# Shaping a nanobody against a DUF6848 protein

The target is a DUF6848 domain-containing protein from Desulfovibrionaceae, and the sequence used here may be just one domain of it. The binding site is a largely helical surface with an adjoining loop. All structures and outcomes that follow are computed, and none rests on a binding measurement.

Target sequence: MADDTPTKATEYVELKHEFFDRFKDADVTFKFHFKRPSTPQVARVQKSVLKNAGQAFRNLIMETVKPEDKDALKTALDEYSGLASTFGGALMASCGFGDLGN

Starting nanobody: QVQLQESGGGLVQPGGSLRLSCAASGSIFGIFAMGWYRQDPGKGRELVALINSLGYTKYAGSVKGRFTISRDNAKNTVYLEMSSLKPEDTAVYYCNALVLLRDLSVRDFWGQGTQVTVSS

Modelled complex:
């Protein structure tokens, strides 16, 4: 039971996104696993949004995705570029960005 | 879901000063960047100034040294202090924000614009 207290955050966490693709006339679901961004990775995103927010989020999620998910994520991003902001935004929220009061 | 409310525009003589404010409200989880663009009739919007969540700023070359952008994180409000105003600064000024919404989507929002007129 003492070891059960190492509720240290899971090294990888699952993020899920579902939507209806009107061009395929079908629901689409994506699930990818990401590790906690490092402090430099978070800072890089925050600075880079002034130049290119989409690329900043894409770089973040490609750098933090579980290796086994990387090819699938790249393929998903090639088809649905908006997923960069979707997963990147959620990942930033998990690191305390946009806490209450901001 | 998000509203940007600008204030502070008006008519001022050359060399004068104005302070613009923009407050963001709505389903906001966080704001990545806020700032100001301006537009003359028949032209595209041009960047004036941006500030990100870390306080880093970006200015158009034409306003550096005369305009200062700042942010009040507690109020989700951005300010533009404009000094040494010139007739060429006359434009509609639009507030812009890149927002992380509570549903975790990231979207740009724009205010309705506020007129700044610099004329003798």
């Amino acid at each position: 039971m003492a070891d059960d207290t190492p509720t240290k955050a899971t090294e990888y966490v699952e993020l899920k996104h579902e939507f209806f693709d009107r061009f395929k006339d079908a629901d689409v679901t994506f699930k990818f696993h990401f590790k906690r961004p490092s402090t430099p990775q978070v800072a890089r995103v925050q600075k880079s949004v002034l130049k290119n927010a989409g690329q900043a989020f894409r770089n973040l999620i490609m750098e933090t995705v579980k290796p086994e998910d990387k090819d699938a994520l790249k393929t998903a991003l090639d088809e649905y570029s908006g997923l960069a902001s979707t997963f990147g935004g959620a990942l930033m929220a998990s690191c305390g960005f946009g806490d209450l009061g901001n | 879901q998000v509203q940007l409310q600008e204030s502070g525009g008006g008519l001022v003589q050359p060399g004068g000063s104005l302070r613009l404010s923009c407050a963001a409200s709505g389903s906001i989880f966080g704001i990545f960047a806020m700032g100001w663009y301006r537009q003359d009739p028949g032209k595209g919007r041009e960047l004036v100034a941006l500030i990100n969540s870390l306080g880093y700023t970006k200015y158009a070359g034409s306003v550096k040294g005369r305009f200062t952008i700042s942010r009040d994180n507690a109020k989700n409000t951005v300010y533009l202090e404009m000094s040494s105003l010139k007739p060429e600064d006359t434009a509609v000024y639009y507030c812009n924000a890149l927002v992380l919404l509570r549903d975790l989507s990231v979207r740009d929002f724009w205010g309705q614009g506020t007129q700044v007129t610099v004329s003798s």

Numbering runs sequentially along each chain and follows no antibody scheme. The nanobody's CDR2 loop faces the target helix bearing Gln46, Lys47 and Leu50, while CDR1 and CDR3 lie on a hydrophobic patch that includes the target's Phe57, Gly89, Ala93 and Phe97. Each variant is made from the best design so far and compared with it.

## CDR2 and the facing helix

Can you tell whether Lys58→Asp damages the interface? No, binding likely holds. The binder's Lys58 only grazes the target's Leu50, whereas aspartate forms a salt bridge with the target's Lys51. An exposed charge pair may gain little over the same charges surrounded by water. The mutation is not kept.

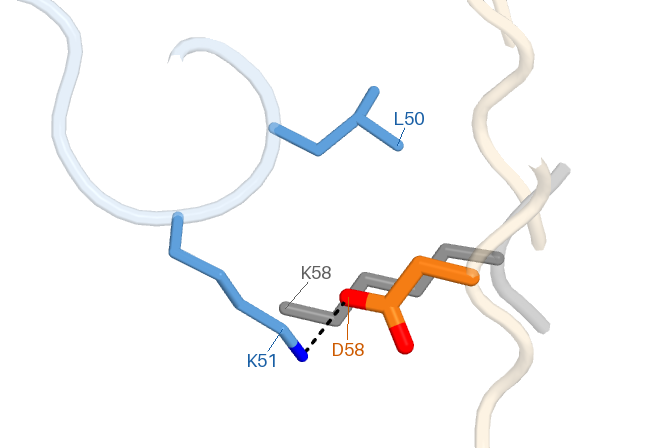
Lys58→Asp beside the target's Leu50 and Lys51, with the old side chain gray, the new one orange and target residues blue. Throughout, dashed lines are the polar contacts of just the one model drawn; the description keeps to bonds found in a majority of the models.

What should we expect of Asn52→Ser? Binding is likely much improved. Asparagine at this CDR2 position hydrogen-bonds to the backbone of the target's Gln46 and rests on its Leu50, while serine packs against both residues. The binder's Tyr56 now also reaches Gln46 and its Lys58 settles on Leu50, although its Phe32 loses the target's Val49. The smaller side chain plausibly lets the loop sit closer to the helix. This becomes the best design so far.

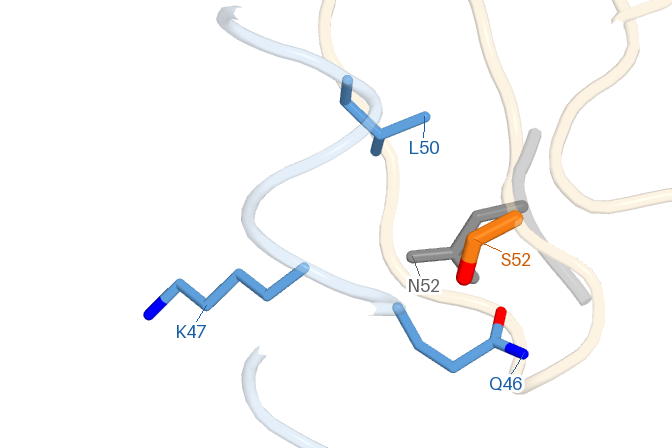
Asn52→Ser with the target's Gln46, Lys47 and Leu50.

Does Tyr56→Trp improve predicted binding? No, it is expected to make binding worse. Tyrosine in CDR2 lies across the target's Gln46 and Lys47, but tryptophan retains only Lys47. The larger ring apparently cannot take up the same position, so tyrosine stays.

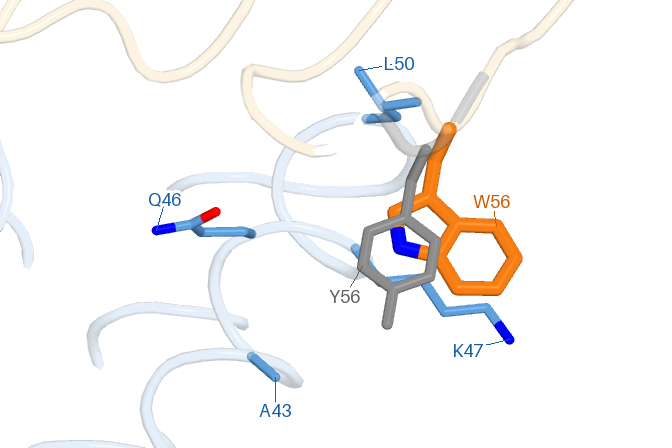
Tyr56→Trp with the target's Ala43, Gln46, Lys47 and Leu50.

## The edges of CDR1 and CDR3

Is Phe29→Arg deleterious? No, it is predicted to be advantageous. Phenylalanine in CDR1 packs on the target's Ala93, Phe97 and Gly98, where a helix gives way to a loop. Arginine still lies against Ala93 and Gly98 and adds hydrogen bonds to the backbone of Ala93 and Phe97. Helix ends often expose carbonyl oxygens, which would suit a long, positively charged donor. Arg29 is carried forward alongside Ser52.

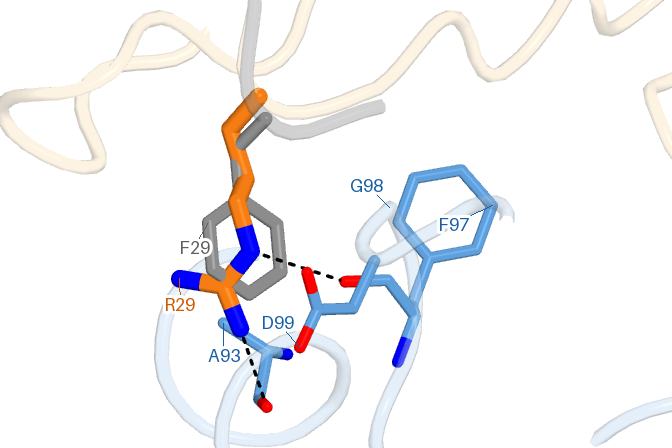
Phe29→Arg with the target's Ala93, Phe97, Gly98 and Asp99.

Is Ser105→Tyr expected to gain or lose affinity? Neither, as predicted affinity stays about level. This CDR3 serine has no steady partner on the target, and tyrosine reaches out to the target's His17. A contact so far toward the periphery seems to add little, and the design keeps serine.

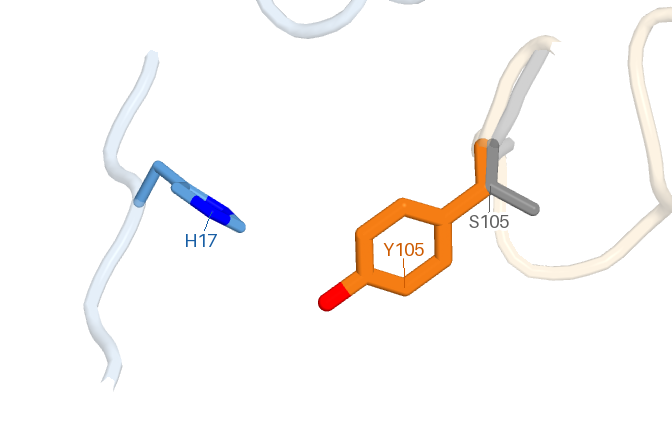
Ser105→Tyr with the target's His17.

What is your best estimate for Arg29→Tyr: stronger, weaker or unchanged? Weaker, by this prediction. Tyrosine packs on the target's Ala93, Phe97 and Gly98 much as phenylalanine did, and its backbone hydrogen-bonds to that of the target's Asp99. However, arginine's bonds to Ala93 and Phe97 are gone. With both aromatics trailing arginine, those bonds appear to be worth more than a ring, and Arg29 remains.

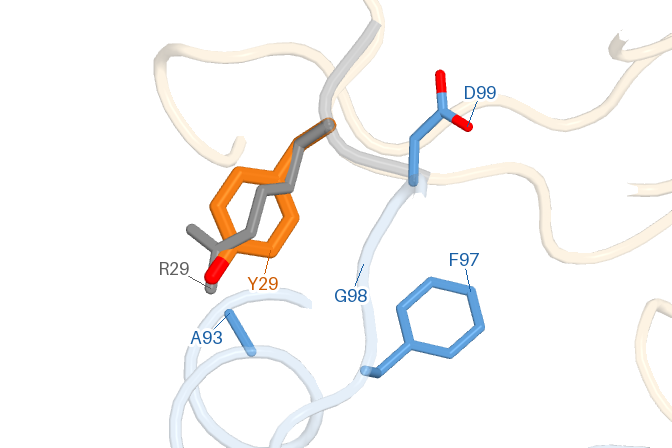
Arg29→Tyr with the target's Ala93, Phe97, Gly98 and Asp99.

## Position 56 in CDR2

Would you say that Tyr56→Leu harms the interface? Yes, binding likely suffers badly. Leucine keeps the target's Lys47 but loses Gln46. In the models of the best design so far, the binder's Ser52 and the backbone of its Ser53 also hydrogen-bond to Gln46, and those bonds vanish along with Ser52's packing there. New contacts from the binder's Ser53 to the target's Phe97, and from its Leu104 to the target's Ala90, do not compensate. Tyrosine seems to help seat the whole loop, and it is retained.

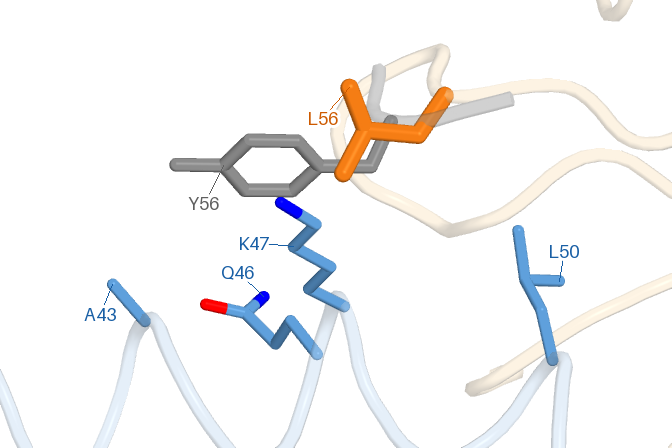
Tyr56→Leu with the target's Ala43, Gln46, Lys47 and Leu50.

How should Tyr56→Trp fare now that the binder carries Arg29? Binding is again likely impaired. Tryptophan once more touches Lys47 without Gln46. The binder's Ser52 trades its packing and original bond at Gln46 for a bond to that residue's backbone, Ser53 loses its backbone bond, and Leu54 picks up the target's Ala43. Every replacement tried for Tyr56 gives up its contact with Gln46, which suggests why tyrosine keeps its place.

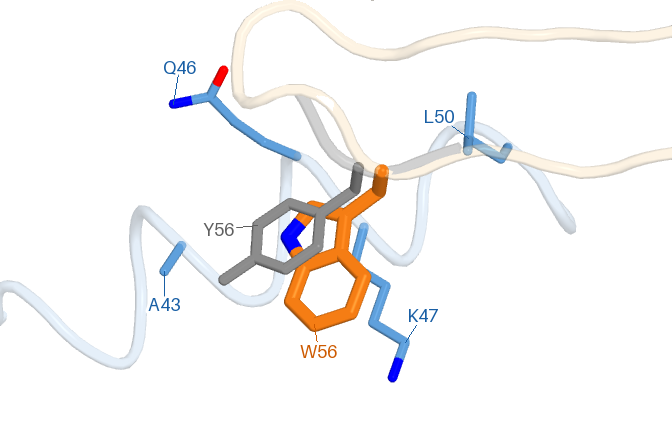
Tyr56→Trp in the Arg29 design, with the target's Ala43, Gln46, Lys47 and Leu50.

## The patch around the target's Phe57

Is Phe32→Leu expected to help binding? No, predicted binding is far worse. Phenylalanine in CDR1 sits among the target's Phe57, Met92 and Phe97. Leucine reaches the aromatics but misses Met92, and the binder's Ser52 loses its hydrogen bond to the target's Gln46. Greasiness alone seems insufficient here, with the broad ring probably needed to fill the space. Phe32 stays.

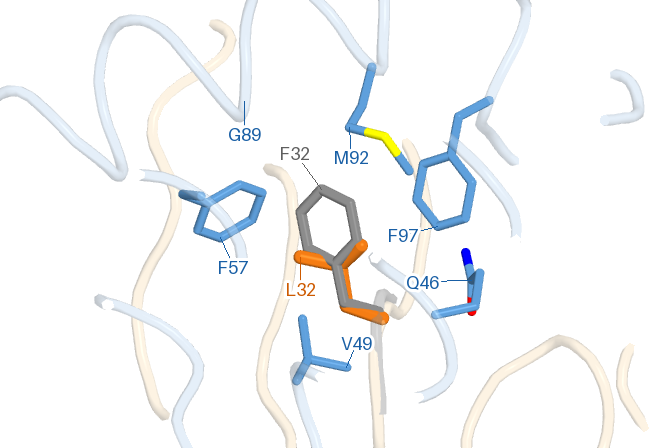
Phe32→Leu with the target's Gln46, Val49, Phe57, Gly89, Met92 and Phe97.

Is Val106→Tyr detrimental? Yes, it is predicted to be strongly so. Valine in CDR3 rests on the target's Ser85, while tyrosine lies on its Phe57 and Gly89 instead. The binder's Leu104 gains the target's Ala90, but Arg29 loses its bonds to the target backbone and the binder's Leu100 leaves Ala93. The ring may wedge the partners apart, and the variant is dropped.

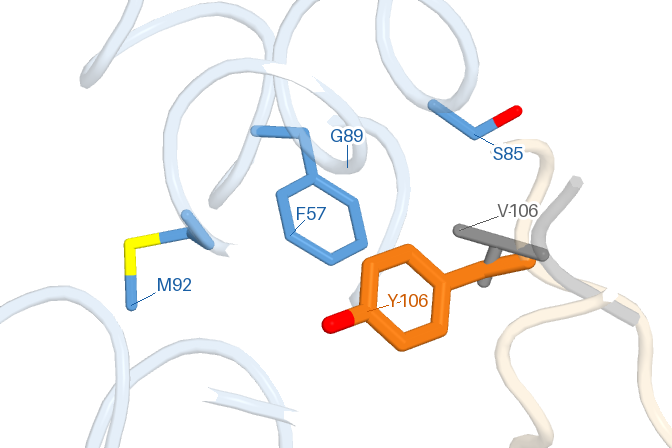
Val106→Tyr with the target's Phe57, Ser85, Gly89 and Met92.

Is Val106→Phe predicted to gain or lose affinity? It is expected to lose a great deal. Phenylalanine keeps the target's Ser85 and adds Phe57, Gly89 and Phe97, while the binder's Phe32 gains the target's Val45, Gln46 and Val49. Yet Arg29 again loses its hydrogen bonds, and the binder's Leu100 again parts from Ala93. Since both aromatics do this, bulk is a likelier cause than tyrosine's hydroxyl. Valine stays, a reminder that extra contacts can come at the cost of more useful ones.

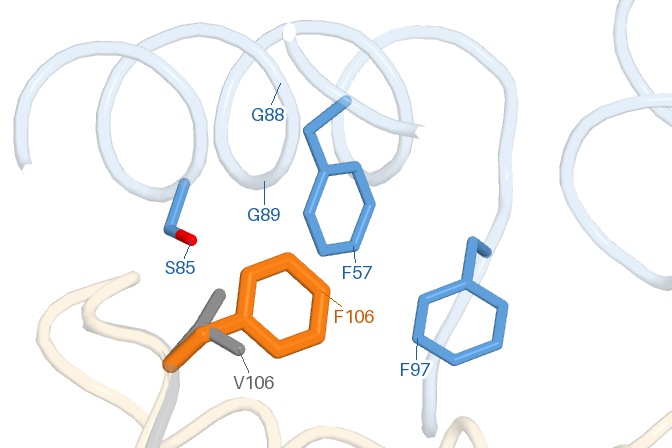
Val106→Phe with the target's Phe57, Ser85, Gly88, Gly89 and Phe97.

## Small residues in CDR2 and CDR1

Would you estimate that Ser52→Thr strengthens, weakens or preserves predicted binding? It weakens it, by this estimate. Threonine, like serine, hydrogen-bonds to the target's Gln46 and packs on Gln46 and Leu50, and the binder's Leu104 even gains the target's Ala90. The contacts therefore do not explain the loss. Serine's lead over both threonine and asparagine hints at limited room, and it is kept.

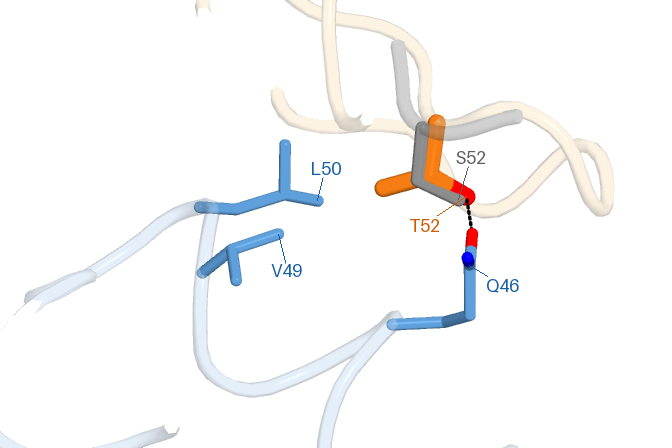
Ser52→Thr with the target's Gln46, Val49 and Leu50.

Can you tell whether Gly30→Asp hurts the interface? Yes, binding likely suffers heavily. Glycine in CDR1 just brushes the target's Phe97 and Gly98, and aspartate brushes only Phe97. Next door, Arg29 loses its bonds to the target backbone and its contact with Gly98, though the binder's Phe32 gains the target's Gly89. The loop may need glycine's flexibility, or the new charge may draw arginine away. Gly30 remains.

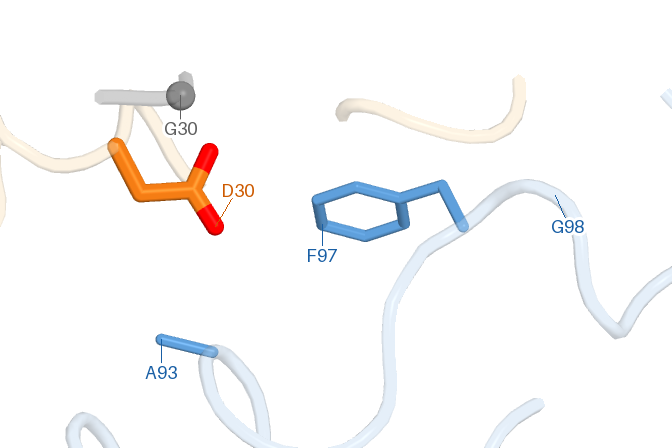
Gly30→Asp with the target's Ala93, Phe97 and Gly98.

## Along CDR3

What is the expected outcome of Leu100→Tyr in the binder? Binding is likely much impaired. Leucine covers the target's Gly89, Ala93 and Phe97, whereas tyrosine exchanges Phe97 for Ala90. The binder's Ile31 and Asn73 now meet the target's own Leu100, and its Phe32 meets Gly89, but Arg29 loses its hydrogen bonds and its contact with Gly98. The large ring seems to shift the binder on this shallow surface, so leucine stays.

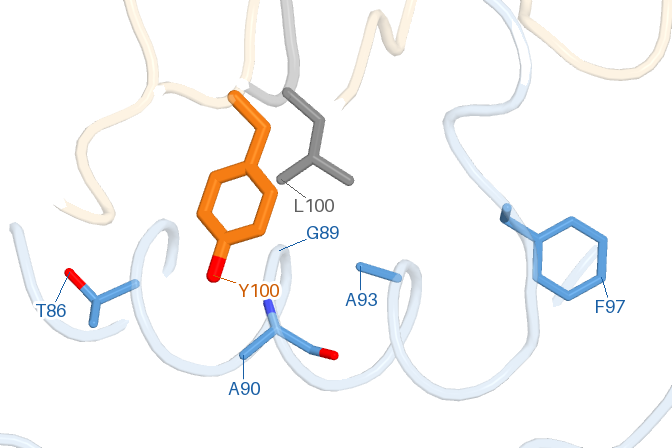
The binder's Leu100→Tyr with the target's Thr86, Gly89, Ala90, Ala93 and Phe97.

Does Leu100→Val at the same position improve computed binding? No, the prediction is far worse. The variant yields no reliable model of the complex, so its contacts cannot be read. Valine may be too short to span Gly89, Ala93 and Phe97 as leucine does. Taken with tyrosine, this suggests a close requirement for size and shape, and leucine is retained.

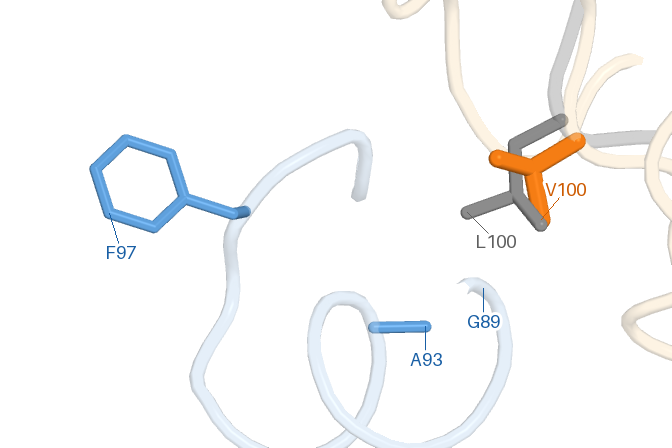
The binder's Leu100→Val with the target's Gly89, Ala93 and Phe97.

Is Asp108→Tyr deleterious? No, it is predicted to be beneficial. Aspartate near the end of CDR3 makes no lasting target contact, and tyrosine only skims the target's Ala53. So light a touch hardly explains the gain, which might instead reflect the removal of a charge or a steadier loop. The mutation is kept.

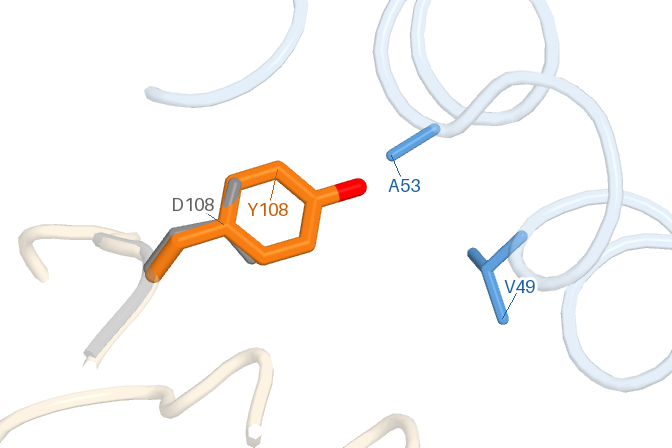
Asp108→Tyr with the target's Val49 and Ala53.

## What this target wants

The best design overall carries Phe29→Arg/Asn52→Ser/Asp108→Tyr. It is predicted to bind far better than the starting nanobody, and its interface is modelled with confidence.

Final nanobody: QVQLQESGGGLVQPGGSLRLSCAASGSIRGIFAMGWYRQDPGKGRELVALISSLGYTKYAGSVKGRFTISRDNAKNTVYLEMSSLKPEDTAVYYCNALVLLRDLSVRYFWGQGTQVTVSS

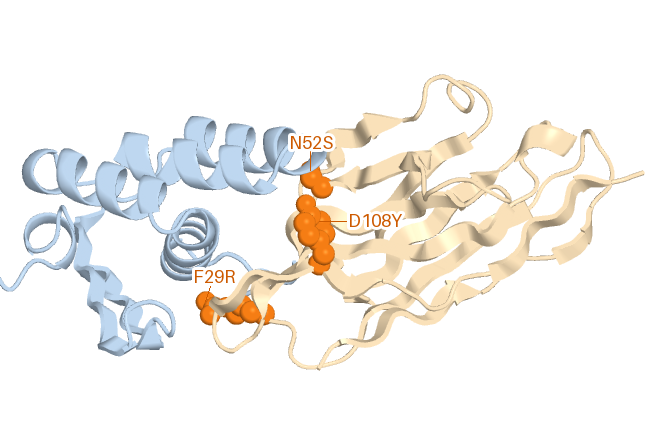
The final complex, with the target pale blue, the binder pale orange and side chains that differ from the start as orange spheres.

At the target's Gln46 and Lys47, the predictions favor a small serine at binder position 52 and tyrosine at 56, with Ser53 and Leu54 also hydrogen-bonding to Gln46. On the hydrophobic patch they favor a matched fit: an aromatic Phe32 against the target's Phe57, Met92 and Phe97, a medium-sized Leu100 over its Gly89 and Ala93, and a compact Val106 by its Ser85. Where the target's helix meets its loop, they favor Arg29 as a donor to the backbone, with glycine beside it. Tyrosine is preferred to aspartate at 108, for reasons less clear.

The predictions argue against aromatic bulk at binder positions 100 and 106, smaller side chains at 32 and 100, larger ones at 52, leucine or tryptophan at 56, and aspartate at 30. New peripheral contacts from 58 and 105 bring no computed gain. Many of the largest predicted losses coincide with broken hydrogen bonds at Arg29 or around the target's Gln46, so judge each mutation by what it does to those anchors as well as by what it touches.